# Designing a nanobody against CSON005129 from Culicoides sonorensis

Target, the CSON005129 protein or possibly one domain of it: MSLKSDSMWPRITSEFKKSDPNHRSLTAIFQFNVKRNGQLRKIITIDCKNLTIKDGAVEDPDAILFIEDDALINCAKREATILQSIKDKKASVTGDLDLFQKLSDKFPKKH

Starting nanobody, numbered sequentially along its chain: EVQLVESGGGVVQPGGSLRLSCVASRIDFSRTIFAWYRQTPGNQRDWLATIGYRGRAKYADSVKGRFTVSRDNAKNTVYLQMNSLRPEDTALYYCRDDIDAYWGQGTLVTVSS

Predicted structure:
């Protein structure tokens, strides 16, 4: 079955193509381990330094978000926060949690 | 299934040192990133350190300069060397792999006079 969050990644790719590489404030590498019903379904890595998105894990991510699929899409829609998702036991973070807040701030609040 | 077993906790005086161990099994250890966390009662688990499979380490600001994470791929073991311990370091300490959200039982560290 497809994941609700599957639509997120092409949109992020599109936003990267619009980005000015000389005016970036966030250069971290973010790994997303997307789960459904507690089981790992997908790993996506967003490299904000090189403006790339790839399937799978990387050797040296700056932060890893373990998150349920429905919680991830709710965070992308601004209907929940990562911190609330952690409190609800739907997410956890390896690395500096503030990095994910900074990543969220880089994307528009539109649909 | 992956098993992560923490050990080496105990009671130590402020300013003292401890070395924690995490033995991992049923995992491709040499290609896995590991992290250490700690938890106090009623609170979420806080990330402390990450060790990449080529040995690169990252640390939370609260422990940088005092804690050192390392790994021994031949023994399937991750270590956390904790120096200059403070009472606020008292917690249950856990290790974790970078793929599953599986948690071990943890090892208790108590820093008190």
């Amino acid at each position: 079955m497809s994941l609700k969050s599957d639509s997120m990644w092409p949109r992020i790719t599109s936003e990267f193509k619009k980005s000015d590489p000389n005016h970036r404030s966030l250069t971290a590498i973010f790994q997303f381990n997307v789960k459904r019903n507690g089981q790992l379904r997908k790993i996506i890595t967003i490299d904000c330094k090189n403006l790339t998105i790839k399937d799978g894990a990387v050797e040296d991510p700056d932060a890893i978000l373990f998150i349920e699929d429905d919680a991830l899409i709710n965070c992308a829609k601004r209907e929940a926060t990562i911190l609330q998702s952690i409190k609800d036991k739907k997410a956890s973070v390896t690395g500096d949690l503030d990095l994910f807040q900074k990543l969220s701030d880089k994307f528009p609040k539109k649909h | 299934e992956v098993q992560l077993v923490e050990s080496g906790g105990g009671v130590v005086q402020p300013g003292g040192s401890l070395r924690l161990s995490c033995v991992a099994s049923r995992i491709d250890f040499s290609r896995t990133i590991f992290a250490w966390y700690r938890q106090t009662p009623g609170n979420q688990r806080d990330w402390l350190a990450t060790i990449g499979y080529r040995g690169r380490a990252k640390y939370a600001d609260s422990v940088k300069g005092r804690f050192t994470v390392s790994r021994d791929n031949a023994k399937n073991t991750v270590y956390l060397q904790m120096n200059s311990l403070r009472p606020e370091d008292t917690a249950l300490y856990y290790c974790r792999d970078d793929i599953d959200a599986y948690w071990g039982q943890g090892t208790l560290v108590t820093v008190s006079s």

All structures and binding outcomes here are computer predictions, and none has been measured.

## Trial 1

What happens when the nanobody takes Y53→I in CDR2 together with D98→A, I99→Y and A101→G in CDR3?

Prediction: The set is expected to boost binding greatly, and it becomes the current lead.

Y99 keeps the backbone hydrogen bond that I99 makes to target N33, and its ring adds contact with the target's hydrophobic L40 and I43. A98 keeps its own backbone bond to N33, I53 rests against target E59 as the tyrosine did, and position 101 stays at the fringe.

Elsewhere, nanobody D100 gains a backbone bond to target K35, although nanobody R96 now sits near that like charge. Packing against target T94 passes from nanobody Y37 to T50, and nanobody R54 loses its packing against E59. The new hydrophobic contact plausibly helps, but no mutation can be credited alone.

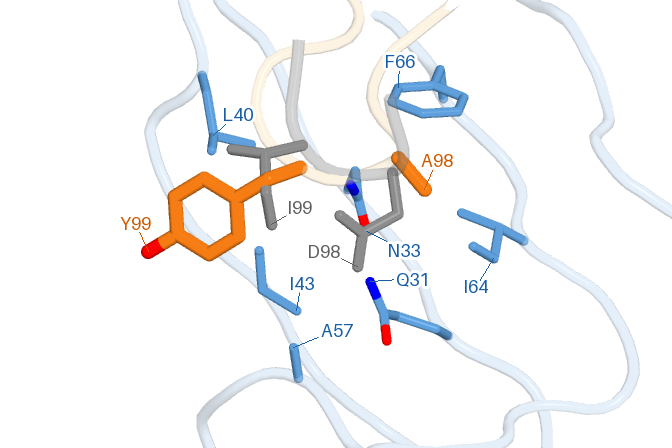
Nanobody I99→Y and D98→A near target N33, L40 and I43, with old side chains in gray, new ones in orange and target residues in blue. Only one of the repeated predictions is pictured each time, with dashes for its possible hydrogen bonds; only those that persist from model to model count as bonds in the text.

## Trial 2

What does R31→N in CDR1 do to the current lead?

Prediction: It is predicted to be harmless but no real help, so the lead stays.

Nanobody R31 forms a salt bridge with target E59, whereas asparagine finds no lasting partner. Nanobody T50 also slips off target T94. The bridge seems dispensable, perhaps because nanobody R54 also pairs with E59.

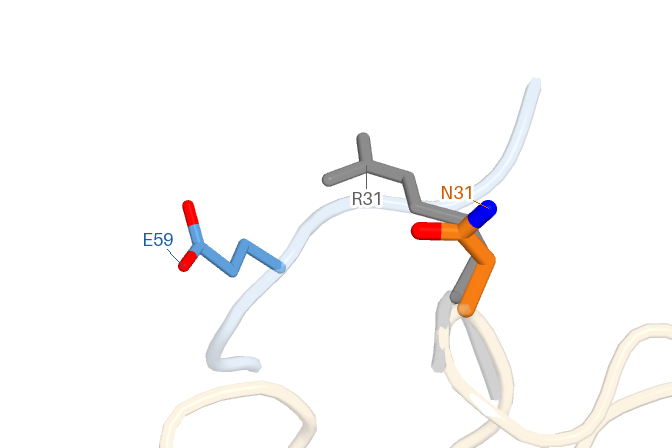
Nanobody R31→N with target E59.

## Trial 3

How does K58→N in CDR2 fare?

Prediction: This mutation is predicted to impair binding and is dropped.

Nanobody K58 forms salt bridges with D60 and D62 in an acidic target loop, and hydrogen-bonds to the backbone of P61 between them. The shorter, neutral asparagine keeps none of this. Lysine's reach and charge appear well matched to the loop.

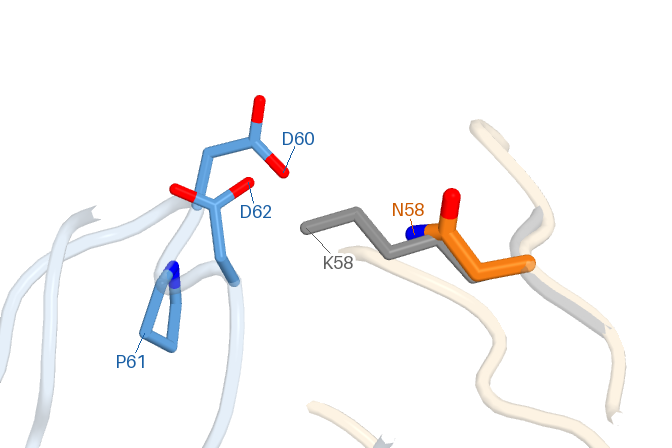
Nanobody K58→N with target D60, P61 and D62.

## Trial 4

What follows from I53→L and R54→F in CDR2, combined with Y99→F and D100→N in CDR3?

Prediction: Modelled binding is sharply diminished, and the lead is unchanged.

The variant cannot be placed reliably on the target, so its contacts are unknown. Phenylalanine cannot replace nanobody R54's salt bridge with target E59. The other changes are milder, though they affect residues touching target E59, N33, L40, I43 and K35. The lost charge is a suspect, but it is not tested alone.

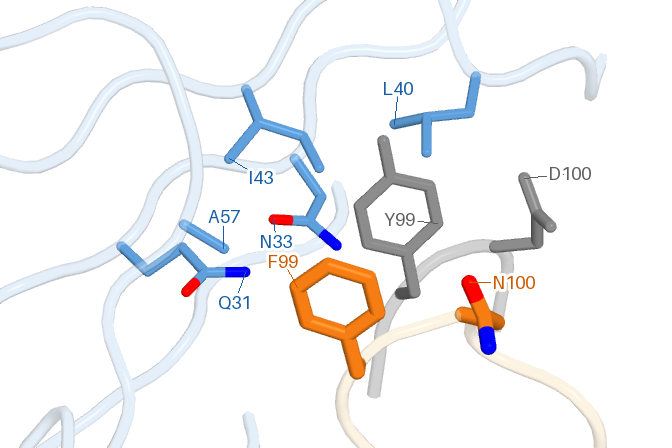
Nanobody Y99→F and D100→N with target N33, L40 and I43.

## Trial 5

What is the effect of R96→S in CDR3?

Prediction: Serine is predicted to be harmful here, so arginine stays.

Nanobody R96 lies against target F66 and hydrogen-bonds to target S92, while sitting close to the positive K35. Serine removes that repulsion but no longer engages the target. The long side chain's contacts seem to outweigh its awkward charge.

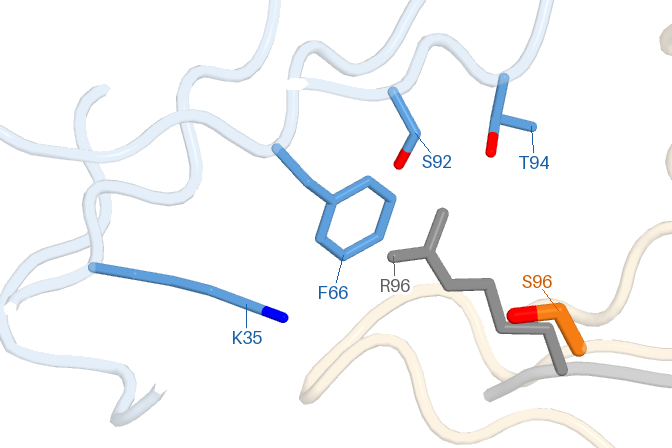
Nanobody R96→S with target K35, F66 and S92.

## Trial 6

How does the design respond to I33→M in CDR1?

Prediction: The swap is predicted to impair binding severely and is discarded.

Both side chains rest against target P61, and nanobody R54 even regains packing against target E59. The contacts do not explain the loss. Possibly the stiffer, branched isoleucine fits this spot better than flexible methionine.

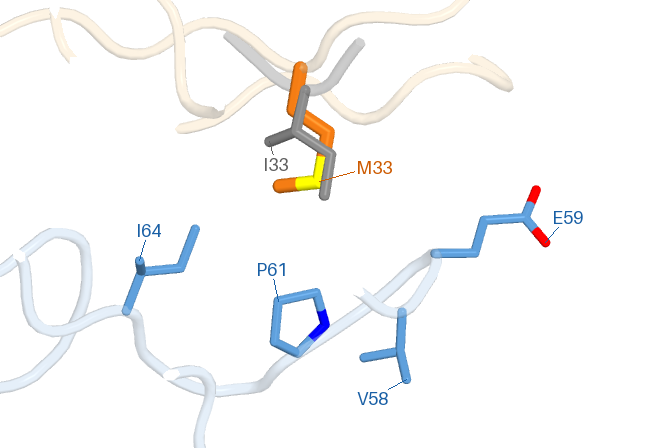
Nanobody I33→M with target V58, E59, P61 and I64.

## Trial 7

What comes of T50→V and R56→Q in CDR2, with R96→K and A98→N in CDR3?

Prediction: Together they are expected to diminish binding, and none is kept.

On the nanobody, V50 still meets target T94, and K96 preserves the contacts with target F66 and S92 without crowding K35. N98 trades the backbone bond to target N33 for packing against I64, F66 and T94 and a hydrogen bond to T94. Nanobody Y37 gains a bond to T94's backbone.

However, Q56 gives up arginine's salt bridge with target D60, and nanobody D100 loses its bond to K35. These losses may outweigh the gains, though the individual effects cannot be separated.

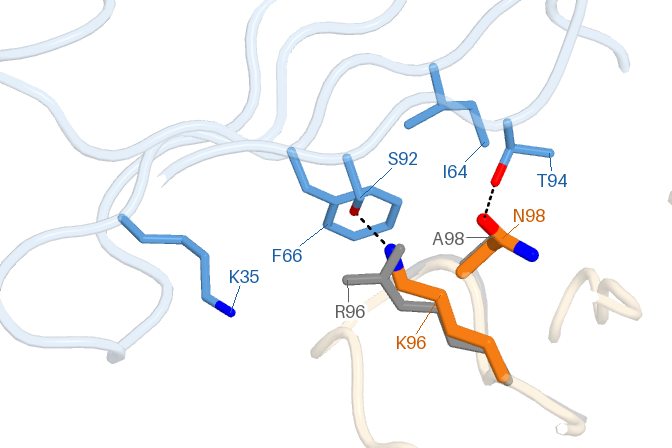
Nanobody A98→N and R96→K with target I64, F66, S92 and T94.

## Trial 8

What does D97→L in CDR3 bring?

Prediction: It is predicted to be very harmful, and the lead stands.

Nanobody D97 only grazes target F66, yet the leucine variant has no dependable binding position. So faint a contact cannot explain this. The aspartate may instead help CDR3 hold its shape.

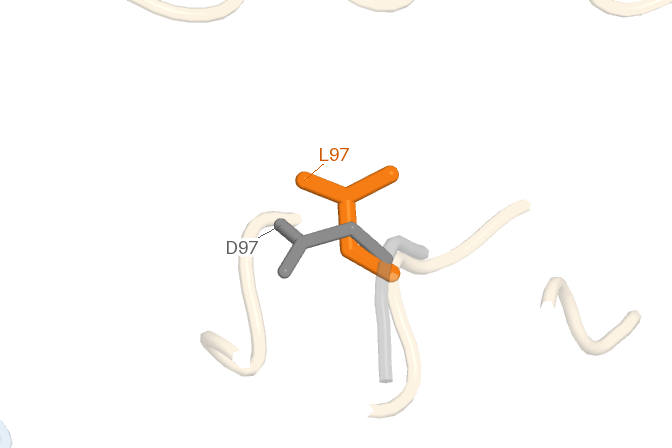
Nanobody D97→L, with no target residue close enough to be drawn.

## Trial 9

What happens with G101→R in CDR3?

Prediction: Computed binding is greatly impaired, so glycine stays.

Nanobody G101 brushes target K35 and F66, while arginine only skims L40. Nanobody Y99 and D100 lose their backbone bonds to target N33 and K35. Nanobody Y37 gains a bond to target T94's backbone and R96 is no longer close to K35, apparently too little to compensate. The bulky residue probably displaces the CDR3 backbone.

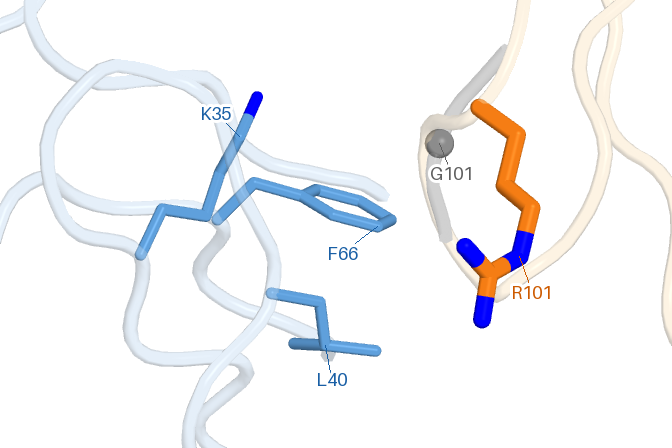
Nanobody G101→R with target K35, L40 and F66.

## Trial 10

How does Y99→H in CDR3 compare with the current lead?

Prediction: Binding is predicted to be about the same, and tyrosine is retained.

Histidine keeps both the backbone bond to target N33 and the packing against target L40 and I43. A smaller flat ring seems sufficient, which suggests that tyrosine's hydroxyl is not essential.

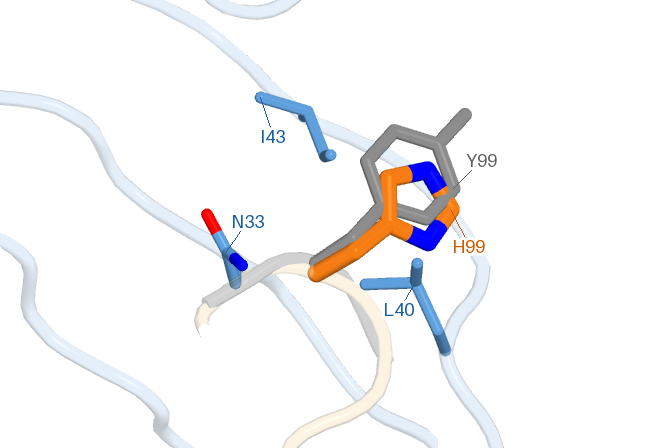
Nanobody Y99→H with target N33, L40 and I43.

## Trial 11

What results from I53→T and K58→D in CDR2, plus D97→E and G101→R in CDR3?

Prediction: This combination is predicted to diminish binding drastically and is set aside.

No trustworthy complex emerges. Nanobody D58 would put a negative charge beside target D60 and D62, where lysine forms salt bridges, and G101→R already fares badly alone. Either could contribute, leaving the effects of T53 and E97 unknown.

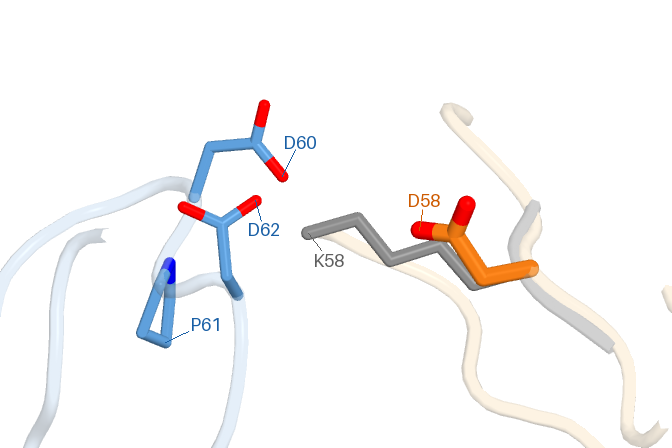
Nanobody K58→D, laid onto the earlier design's pose, with target D60, P61 and D62.

## Trial 12

What does G101→V in CDR3 do?

Prediction: Valine is expected to be highly harmful and is not adopted.

Like glycine, it makes only glancing contact with target K35 and F66. Yet nanobody Y99 and D100 lose their backbone bonds to target N33 and K35, just as with arginine. Since a neutral residue does this too, the likely issue is size or backbone flexibility rather than charge.

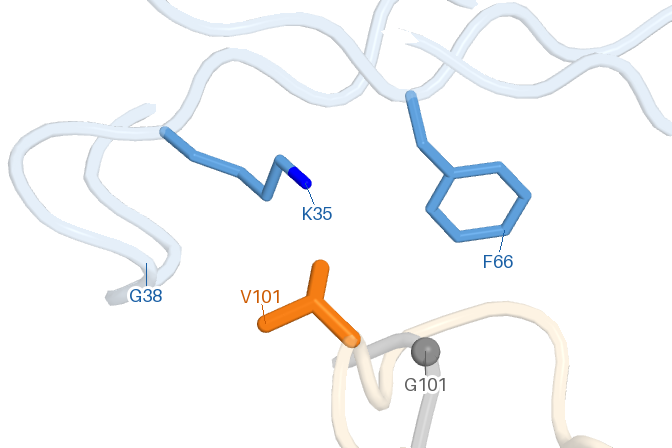
Nanobody G101→V with target K35, G38 and F66.

## Trial 13

How do R31→Y in CDR1, R56→Y in CDR2, and R96→L and Y99→W in CDR3 perform together?

Prediction: They are predicted to impair binding heavily, leaving the lead in place.

The variant's placement is too uncertain to read contacts from. The new side chains cannot form the lead's salt bridges from nanobody R31 and R56 to target E59 and D60, or R96's hydrogen bond to target S92. Tryptophan also adds bulk near target L40 and I43. R31 can be replaced by asparagine, so suspicion leans toward the other changes, without singling one out.

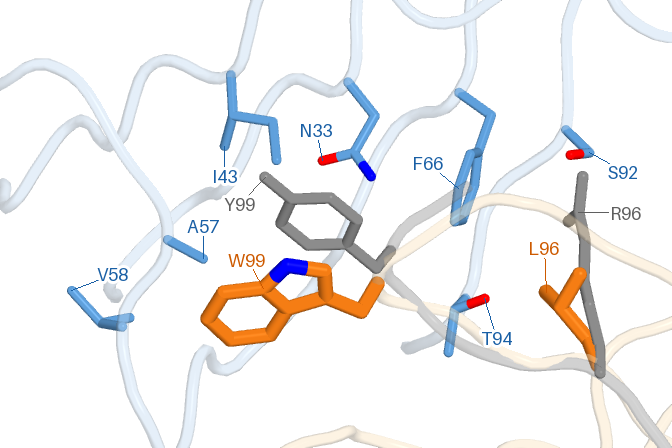
Nanobody Y99→W and R96→L with target N33, I43, F66 and S92.

## Trial 14

What about R54→K in CDR2, with A98→P, D100→N and G101→I in CDR3?

Prediction: The group is expected to be very harmful, and nothing carries forward.

The nanobody finds no convincing position on the target. K54 preserves the charge that pairs with target E59, but proline lacks a backbone NH and could disturb position 98's bond to target N33. Isoleucine at 101 is branched like the unfavorable valine. A distorted CDR3 is plausible, though no single cause is isolated.

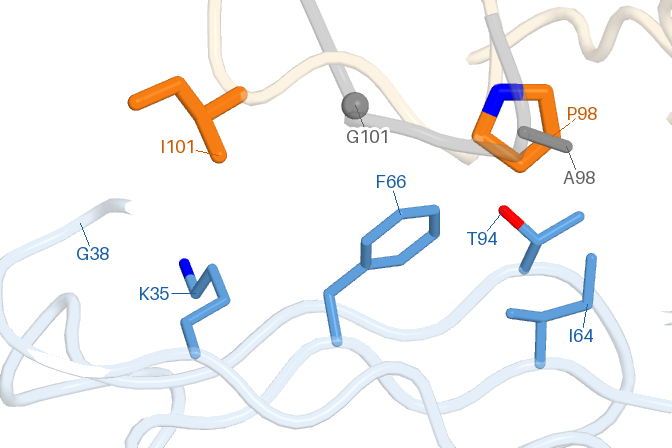
Nanobody A98→P and G101→I with target K35, I64, F66 and T94.

## Trial 15

What is the outcome of R54→H in CDR2 alongside R96→V, A98→F and G101→E in CDR3?

Prediction: A steep drop in binding is predicted, so the lead is kept.

The modelled complex is unreliable. Nanobody H54 is a poor substitute in the salt bridge with target E59, and V96 cannot make arginine's hydrogen bond to target S92. F98 and E101 add bulk where the lead has very small residues. Any of these could matter.

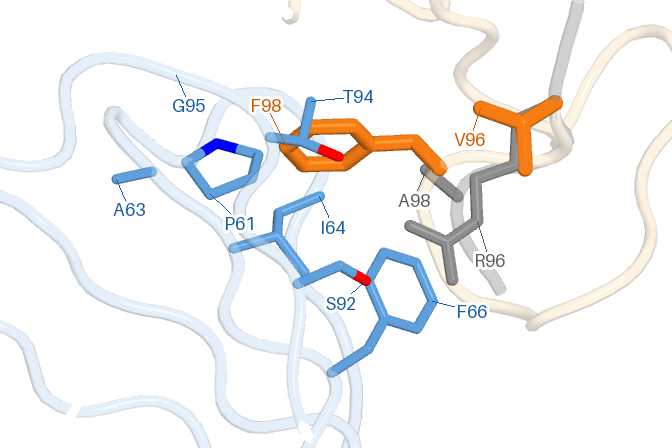
Nanobody A98→F and R96→V, laid onto the earlier design's pose, with target I64, F66, S92 and T94.

## Trial 16

How does D100→Y in CDR3 affect the design?

Prediction: It is predicted to improve binding, and the variant becomes the current lead.

Nanobody D100's backbone bond to target K35 gives way to tyrosine packing against target L40. The neighboring Y99 also reaches target A57, while nanobody T50 loses contact with target T94. Broader hydrophobic contact seems to more than repay these losses, so the bond to K35 appears expendable.

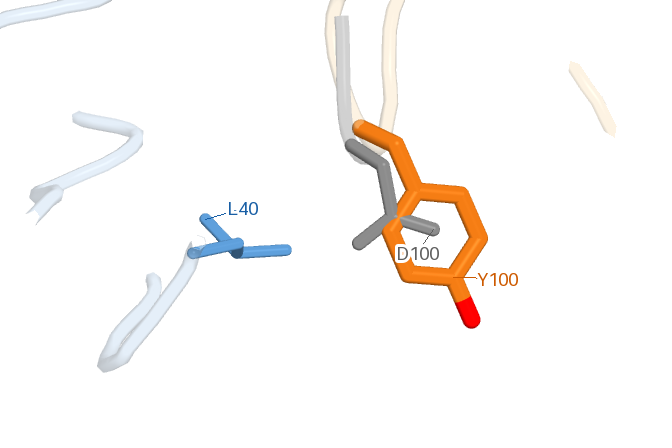
Nanobody D100→Y with target L40.

## The final design

The best design overall carries Y53→I, D98→A, I99→Y, D100→Y and A101→G. Its interface is modelled with confidence, and it is predicted to bind far better than the starting nanobody.

Final sequence: EVQLVESGGGVVQPGGSLRLSCVASRIDFSRTIFAWYRQTPGNQRDWLATIGIRGRAKYADSVKGRFTVSRDNAKNTVYLQMNSLRPEDTALYYCRDAYYGYWGQGTLVTVSS

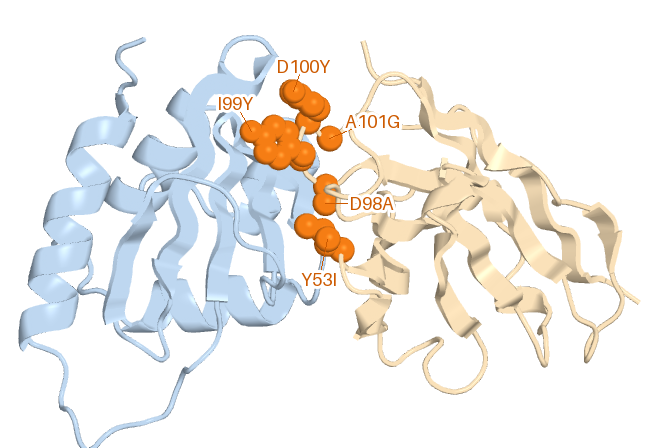
The whole final complex, with the target in pale blue, the nanobody in pale orange and side chains that differ from the start as orange spheres.

## What this target wants

The predictions favor positive side chains facing the target's acidic loop of E59, D60 and D62. Nanobody K58 has the clearest support. R54 and R56 also form salt bridges there but are changed only in groups, while R31 appears optional. Against target P61, isoleucine at nanobody position 33 is strongly preferred to methionine.

Along the target's strands, the predictions favor CDR3 backbone bonds from positions 98 and 99 to N33. They also favor rings over the hydrophobic patch around target L40 and I43, with tyrosine or histidine at 99 and tyrosine at 100. Position 96 appears to need a long side chain that reaches target F66 and S92. Framework Y37 and W47 contact the target stretch from V93 to G95, and Q44 meets I86, though none of these is varied.

The changes to avoid, on these predictions, are removing the positive charge at 58, shortening 96 to serine, replacing D97 with leucine, and putting a bulky or branched residue in place of G101. Those last two positions scarcely meet the target, yet they may shape the loop that does.